Substitutions in a nanobody against Peptidase M15

The starting design is a 123-residue nanobody that has no reliably predicted placement on its target, Peptidase M15 from Verrucomicrobia bacterium LW23. The target sequence may represent a single domain.

Target: MSEHTFDARSESNLKTLLPAAQVKAREWLRRCLDAGINLKIICGTRTWEEQEALYEQGRSKPGKVVTNARAGYSYHNFGIAWDFVVFSSDFTVALWNSPDMARAGRIAEAMGLEWGGSWKGFVDTPHVQINTGLTLAQMRERHRKGERIL

Starting binder: QVQLQESGGGLVQAGGSLRLTCALSERDPFIQTLGWFRQPPGKEREFVASLELSDGSTHYTDSVKGRFTISRDNAENTLYLQMNSLKTEDTAVYYCAAERYYYYLRESQYIYWGQGTQVTVSS

A model of the two together, with the target as the first chain:
Amino acid sequence: MSEHTFDARSESNLKTLLPAAQVKAREWLRRCLDAGINLKIICGTRTWEEQEALYEQGRSKPGKVVTNARAGYSYHNFGIAWDFVVFSSDFTVALWNSPDMARAGRIAEAMGLEWGGSWKGFVDTPHVQINTGLTLAQMRERHRKGERIL
Amino acid sequence: QVQLQESGGGLVQAGGSLRLTCALSERDPFIQTLGWFRQPPGKEREFVASLELSDGSTHYTDSVKGRFTISRDNAENTLYLQMNSLKTEDTAVYYCAAERYYYYLRESQYIYWGQGTQVTVSS
Repeated sequence: MSEHTFDARSESNLKTLLPAAQVKAREWLRRCLDAGINLKIICGTRTWEEQEALYEQGRSKPGKVVTNARAGYSYHNFGIAWDFVVFSSDFTVALWNSPDMARAGRIAEAMGLEWGGSWKGFVDTPHVQINTGLTLAQMRERHRKGERIL
Repeated sequence: QVQLQESGGGLVQAGGSLRLTCALSERDPFIQTLGWFRQPPGKEREFVASLELSDGSTHYTDSVKGRFTISRDNAENTLYLQMNSLKTEDTAVYYCAAERYYYYLRESQYIYWGQGTQVTVSS
């Protein structure tokens, strides 16, 4: 089966999400595509090891600093968050400033998801996540205790 | 991984024309800008021209405006630099470059470079 419901890039990232988050992400993606928004999911879950490696860039490893978040301080570390970008119609160019980025974000909010484009203080337009009602500290505590996030 | 290969360089008399070609080995939708740079003899590499892939806008260093034209053939995945009214000071190794956006780095940078093609303008 399947099954390709969506393109391969989106599918590989969807499969990294917690099962309940994946259900919501798939419905969100379907609604966006049905609305004529030419997007793909480009990032799903980032492991704690991957997050720590990103944190070390520009600190203990070469490169520019790209995050101030250590392992456990990114929503992506908990299987509840994904990033997207709109592409040109032939998929040859990512369009980070397309107004369709906001259209996709508003569709997420209409479903009860949280969109980083609406965040105050720090805007993250590609970011969508499950609205868990938990802080990152609470998510870290559940992780430490082996408890489910969703 | 994208590889860039320049061609079309050579020896030309001042006032003449050359067209440089840069073949990109594959498509990468996170490439945002294609550009040409040059390194004159004994000098640092310098910007010549760029083409934004999202909207087709172009930018040129002042010394080449009106003489050089950057363009692209999307079907052939190929970048061009048409160089007209060449001057001896245009003598340089010309490099094709691609600027890629790295989401987790939150930045774009020219990270794919060709190996260069020599342009020599004689008086």

All structures and binding outcomes here are computed, not measured. Residues are numbered sequentially along each chain, without an antibody scheme. Each step is compared with the parent, the best design so far.

1. Problem: Do P29L and I31W in CDR1, with Y103K in CDR3, weaken or strengthen the binder's grip? Solution: They weaken the predicted grip. Neither parent nor variant can be placed with confidence, so contacts cannot explain why.

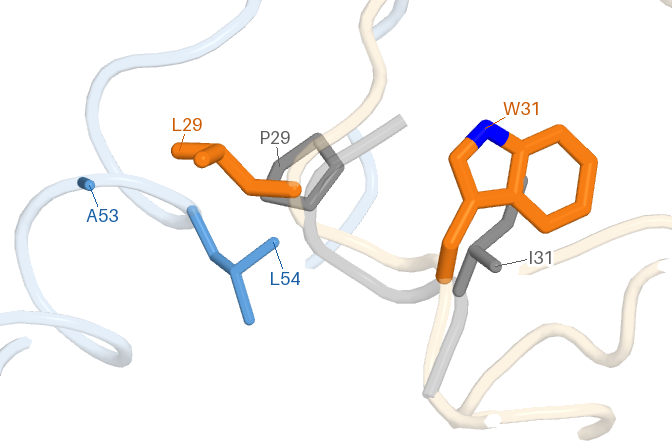
P29L and I31W near target Ala53 and Leu54, parent overlaid on variant, with old side chains gray, new ones orange and target residues blue. In every panel, a dashed line is a polar contact in that particular model; the description keeps to bonds found in a majority of the models.

2. Problem: Is the Q32N, E107R, S108A variant a stronger binder than the parent? Solution: No, it is predicted to be about equivalent, and the parent stays. None of the new residues, in CDR1 or CDR3, touches the target consistently.

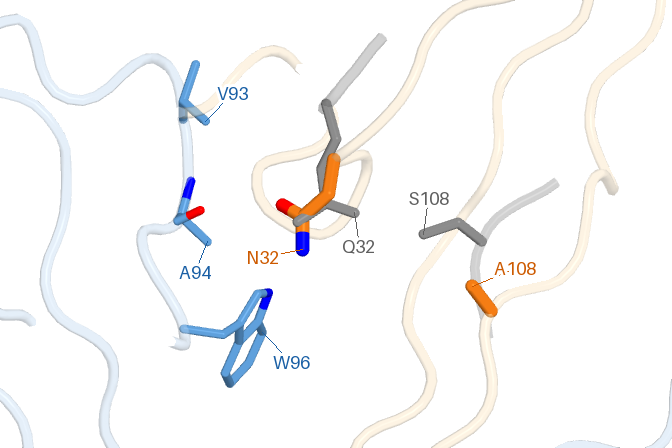
Q32N and S108A, with target Val93, Ala94 and Trp96.

3. Problem: Is the Q32N, L105G variant a poorer binder than the parent? Solution: No, it is modelled as roughly equal, and the parent is retained. Binder Asn32 finds no lasting partner, while Gly105 in CDR3 only grazes target Trp96.

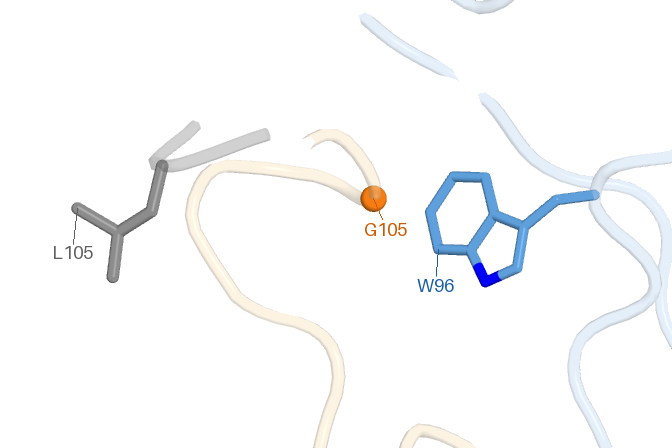
L105G near target Trp96, parent overlaid on variant.

4. Problem: Which direction does binding move with P29L, L53I and L105D, one in each CDR? Solution: Downward, by prediction. The binder still lacks a dependable placement, leaving the cause open.

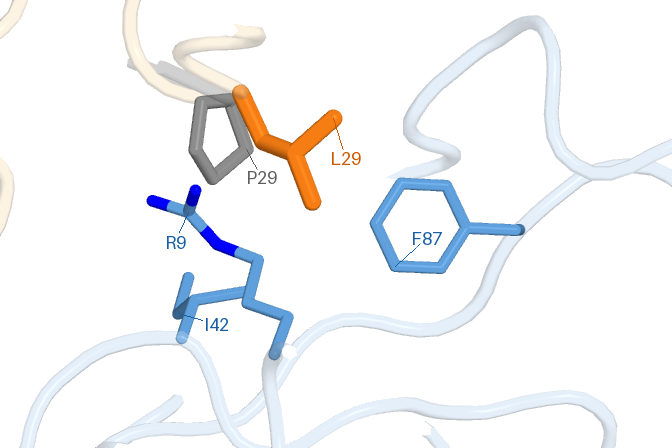
P29L near target Arg9, Ile42 and Phe87, parent overlaid on variant.

5. Problem: Would dropping the P29L, Y103T variant mean missing a better binder? Solution: No, predicted binding declines, again without trustworthy contacts. Every variant carrying P29L has fared worse, but none tests it alone.

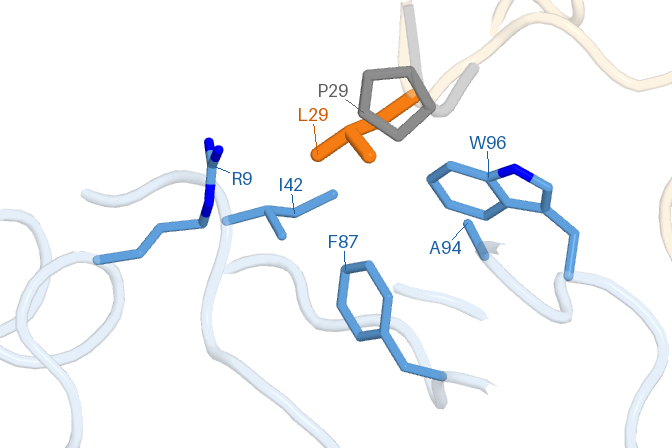
P29L near target Ile42, Phe87 and Trp96, parent overlaid on variant.

6. Problem: Does L105V with Q109E help, hurt or make no difference? Solution: It helps predicted binding, and this variant becomes the parent. The binder now takes a defined position. In CDR3, Val105 rests against target Val65, Val66 and Thr67, while Glu109 forms a salt bridge with target Lys64. A compact hydrophobic group and a negative charge plausibly suit this loop's valines and lysine, though their contributions cannot be separated.

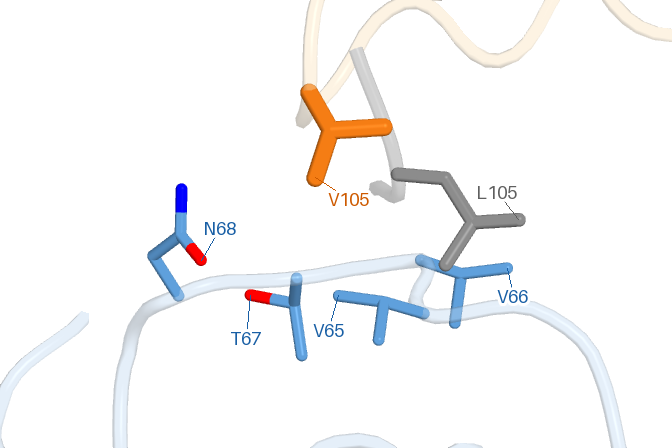
L105V near target Val65, Val66, Thr67 and Asn68, parent overlaid on variant.

7. Problem: Do P29K and Y102T loosen or tighten the grip? Solution: They loosen the modelled grip. In the parent, Pro29 lies against target Phe87 and shares a backbone hydrogen bond with target Ala94, while Tyr102 leans on target Lys64 and Val66. The variant has no clear placement, perhaps because a charged lysine and a short threonine replace that packing poorly.

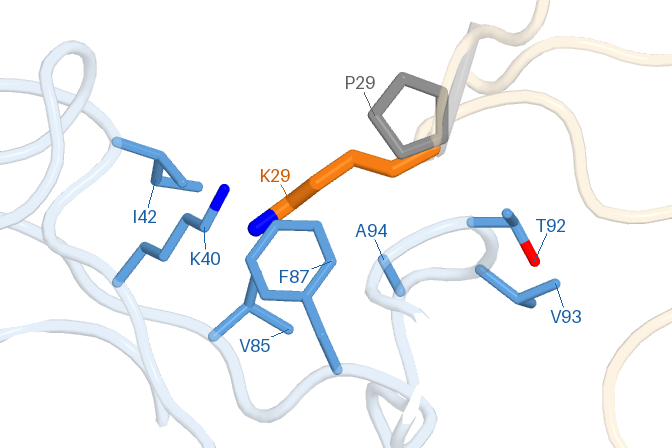
P29K near target Phe87, Val93 and Ala94, variant overlaid on parent.

8. Problem: Is the Q32N, Y104I variant a stronger binder than the parent? Solution: Yes, it is predicted to be far stronger, and both substitutions carry forward. Binder Tyr104 hydrogen-bonds to target Arg46 and Asp83, whereas Ile104 sits against target Thr67. Binder position 32 has no persistent contact before or after. The smaller isoleucine may seat CDR3 better despite the lost hydrogen bonds, but it is not tested alone.

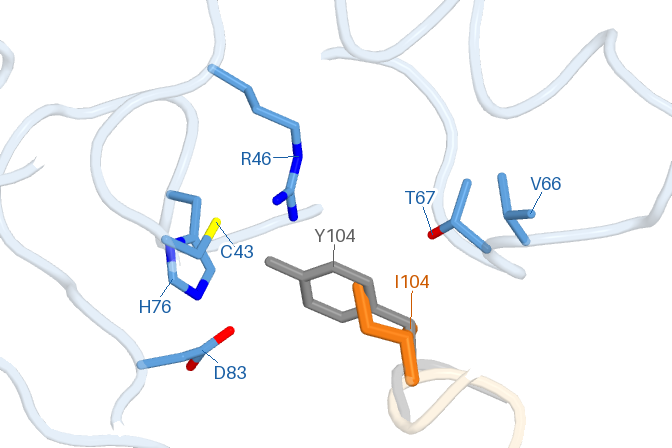
Y104I, with target Arg46, Thr67 and Asp83.

9. Problem: Is the E99K, R100Y, S108A variant a poorer binder than the parent? Solution: No, it is computed to bind better and becomes the parent. None of these CDR3 positions steadily touches the target in either design. Elsewhere, binder Pro29 gains contact with target Val93, and binder Val105 loses target Val65. The benefit may be indirect, through loop shape.

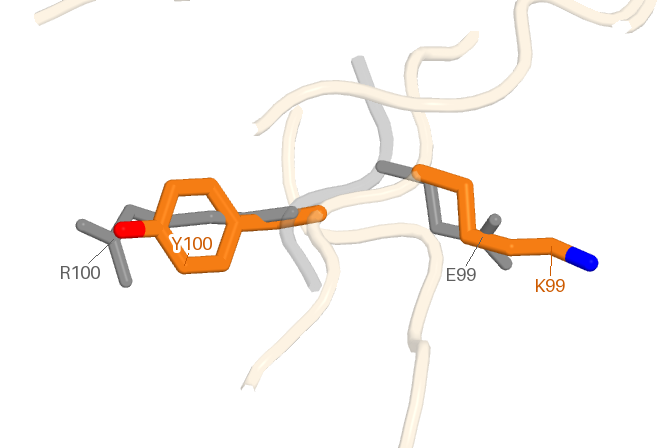
E99K and R100Y, with no target residue close enough to draw.

10. Problem: Which direction does binding move with L53D and Y103H? Solution: Sharply downward in the prediction. The parent's Leu53 meets target Val93, and its Tyr103 nestles among target Ile42, Asp83, Trp96 and Pro126, hydrogen-bonding to Asp83. The variant cannot be placed reliably. A charge beside valine, or a smaller polar ring in a largely hydrophobic pocket, could be responsible.

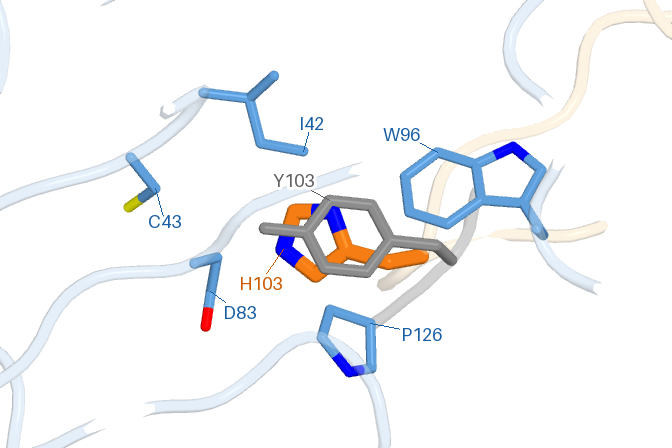
Y103H near target Ile42, Asp83, Trp96 and Pro126, variant overlaid on parent.

11. Problem: Would skipping S54A with Y103L mean missing a better binder? Solution: No, expected binding falls. Binder position 54 brushes target Val93 and Leu95 either way. Binder Leu103 keeps target Ile42 and Trp96 but loses Pro126 and Asp83, hydrogen bond included, suggesting that it fills the pocket incompletely. Other contacts shift too: binder Arg106 gains a salt bridge to target Asp83, while binder Tyr102 and Ile104 leave the target's Lys64–Thr67 stretch.

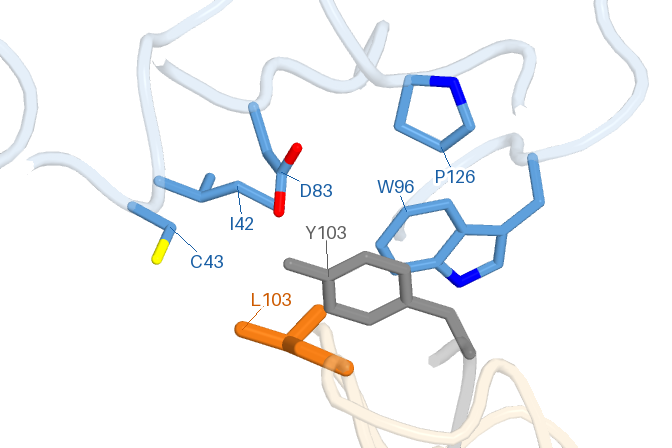
Y103L, with target Ile42, Asp83, Trp96 and Pro126.

12. Problem: How do D28N and P29A rate: helpful, harmful or neutral? Solution: Helpful to predicted binding, so both join the parent. Binder Asn28 skims target Thr92 as the aspartate does. Binder Ala29 preserves proline's contacts with target Phe87 and Val93 and the backbone hydrogen bond to Ala94. These unchanged contacts do not explain the gain.

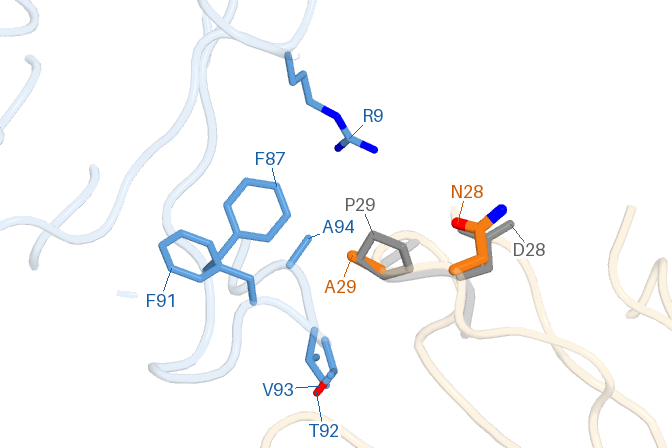
P29A and D28N, with target Phe87, Thr92, Val93 and Ala94.

13. Problem: Do L53Y, Y101W and R106Y weaken or strengthen the grip? Solution: They greatly weaken the predicted grip. In the parent, Leu53 touches target Val93, Tyr101 rests on target Trp96, and Arg106 hydrogen-bonds to the backbone of target Val123. The variant's placement becomes uncertain, possibly because the bulky new rings crowd the interface.

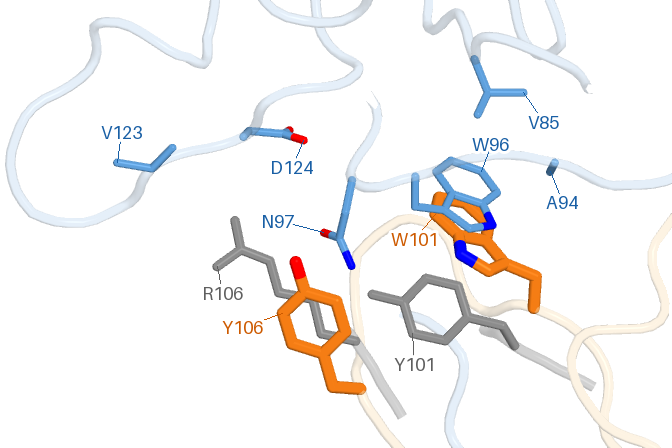
R106Y and Y101W near target Trp96, Val123 and Asp124, variant overlaid on parent.

14. Problem: Is the S54V, Y101M, R106K variant a stronger binder than the parent? Solution: No, it is modelled as far weaker, with no settled placement. Valine adds bulk near target Val93 and Leu95, methionine removes the ring against target Trp96, and lysine lacks the guanidinium group that probably reaches target Val123. Any of these could contribute.

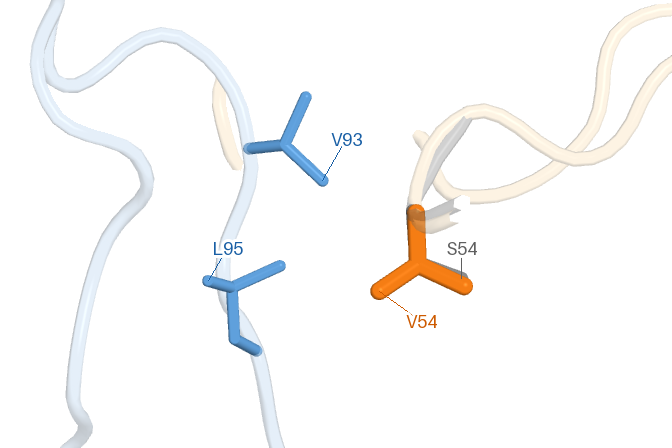
S54V near target Val93 and Leu95, variant overlaid on parent.

15. Problem: Is the R27K, Y103F, R106N variant a poorer binder than the parent? Solution: Yes, it is predicted to be poorer. Binder Lys27 retains contact with target Thr92. Binder Phe103 keeps tyrosine's neighbours and adds target Cys43, but has no hydroxyl to bond with target Asp83. Binder Asn106 loses the bond to target Val123. Packing alone apparently does not make up for the missing hydrogen bonds.

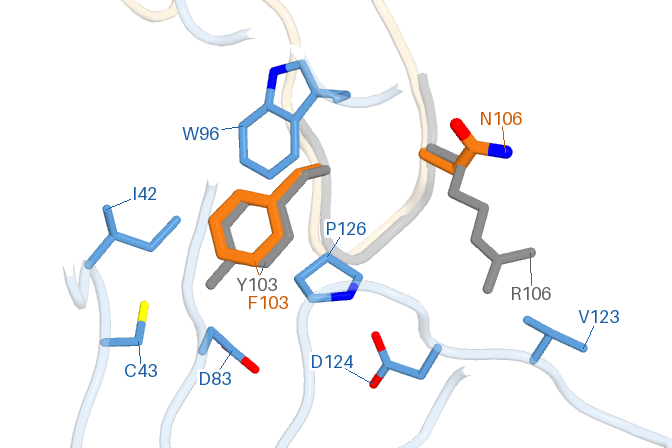
Y103F and R106N, with target Cys43, Asp83, Trp96 and Val123.

16. Problem: Which way does binding move with S54G and Y102A? Solution: Steeply downward, as computed. Binder Gly54 still only brushes target Val93 and Leu95, while binder Ala102 gives up tyrosine's contacts with target Lys64 and Val66. The binder also loses contacts with target Thr67, Asp90 and Pro126, though it gains Arg9 and a salt bridge to Asp124. The missing ring may unsettle CDR3, but glycine's flexibility could also matter.

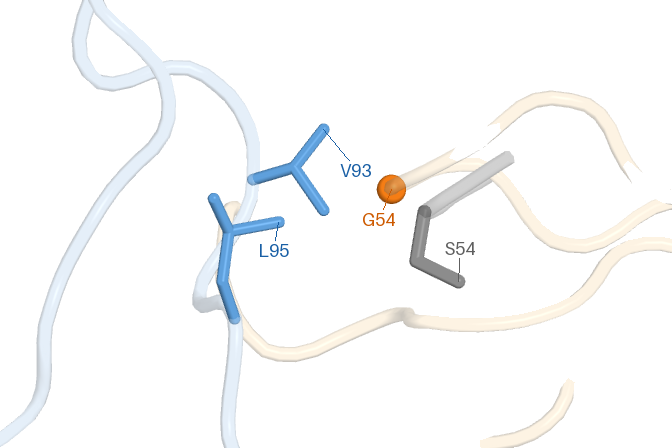
S54G, with target Val93 and Leu95.

17. Problem: Would leaving out A29Y with R106H mean missing a better binder? Solution: No, predicted binding drops heavily. Binder Tyr29 touches target Arg9 and Phe87 but loses Val93 and the backbone bond to Ala94, which binder Phe30 also leaves. Binder His106 merely grazes target Val123, without arginine's hydrogen bond. Tyrosine may pry CDR1 away, and histidine may be too short.

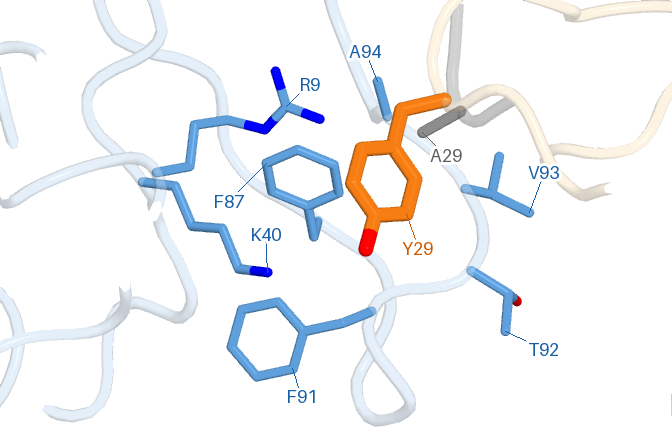
A29Y, with target Arg9, Phe87, Val93 and Ala94.

The best design is the one from step 12, carrying D28N, P29A, Q32N, E99K, R100Y, Y104I, L105V, S108A and Q109E. It is predicted to bind far better than the start, through a confidently modelled interface.

Final binder: QVQLQESGGGLVQAGGSLRLTCALSERNAFINTLGWFRQPPGKEREFVASLELSDGSTHYTDSVKGRFTISRDNAENTLYLQMNSLKTEDTAVYYCAAKYYYYIVREAEYIYWGQGTQVTVSS

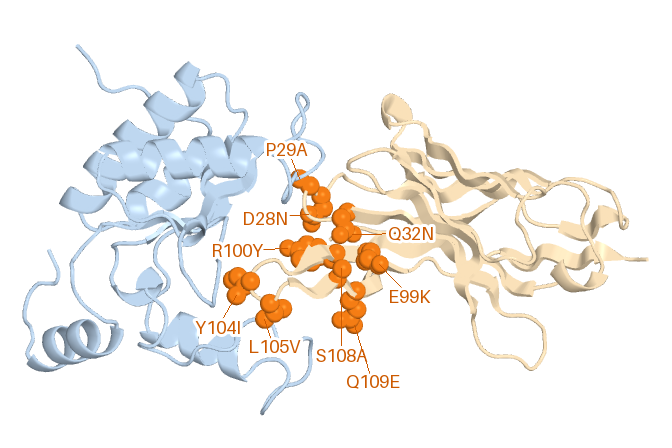
The final complex, with the target pale blue, the binder pale orange and side chains that differ from the start as orange spheres.

In CDR3, the predictions favor a run of tyrosines: Tyr101 against target Trp96, Tyr102 against target Lys64 and Val66, and Tyr103 among target Ile42, Trp96 and Pro126, hydrogen-bonded to Asp83. The binder's branched, hydrophobic Ile104 and Val105 meet target Thr67 and Val66, and its long Arg106 reaches the backbone of target Val123. An acidic side chain suits target Lys64, whose final salt bridge comes from binder Glu107 rather than Glu109.

In CDR1, they favor a small residue at 29 that keeps the backbone bond to target Ala94. Beside it, binder Phe30 contacts target Ile42, Phe87, Ala94 and Trp96, and binder Arg27 rests on target Thr92. The binder's hydrophobic Leu53 covers target Val93, and its framework Asn74 hydrogen-bonds to target Asp90.

Although the evidence comes from combined substitutions, the predictions favor avoiding large side chains at binder position 29, charge or extra bulk at 53, and replacement of Tyr101, Tyr102, Tyr103 or Arg106.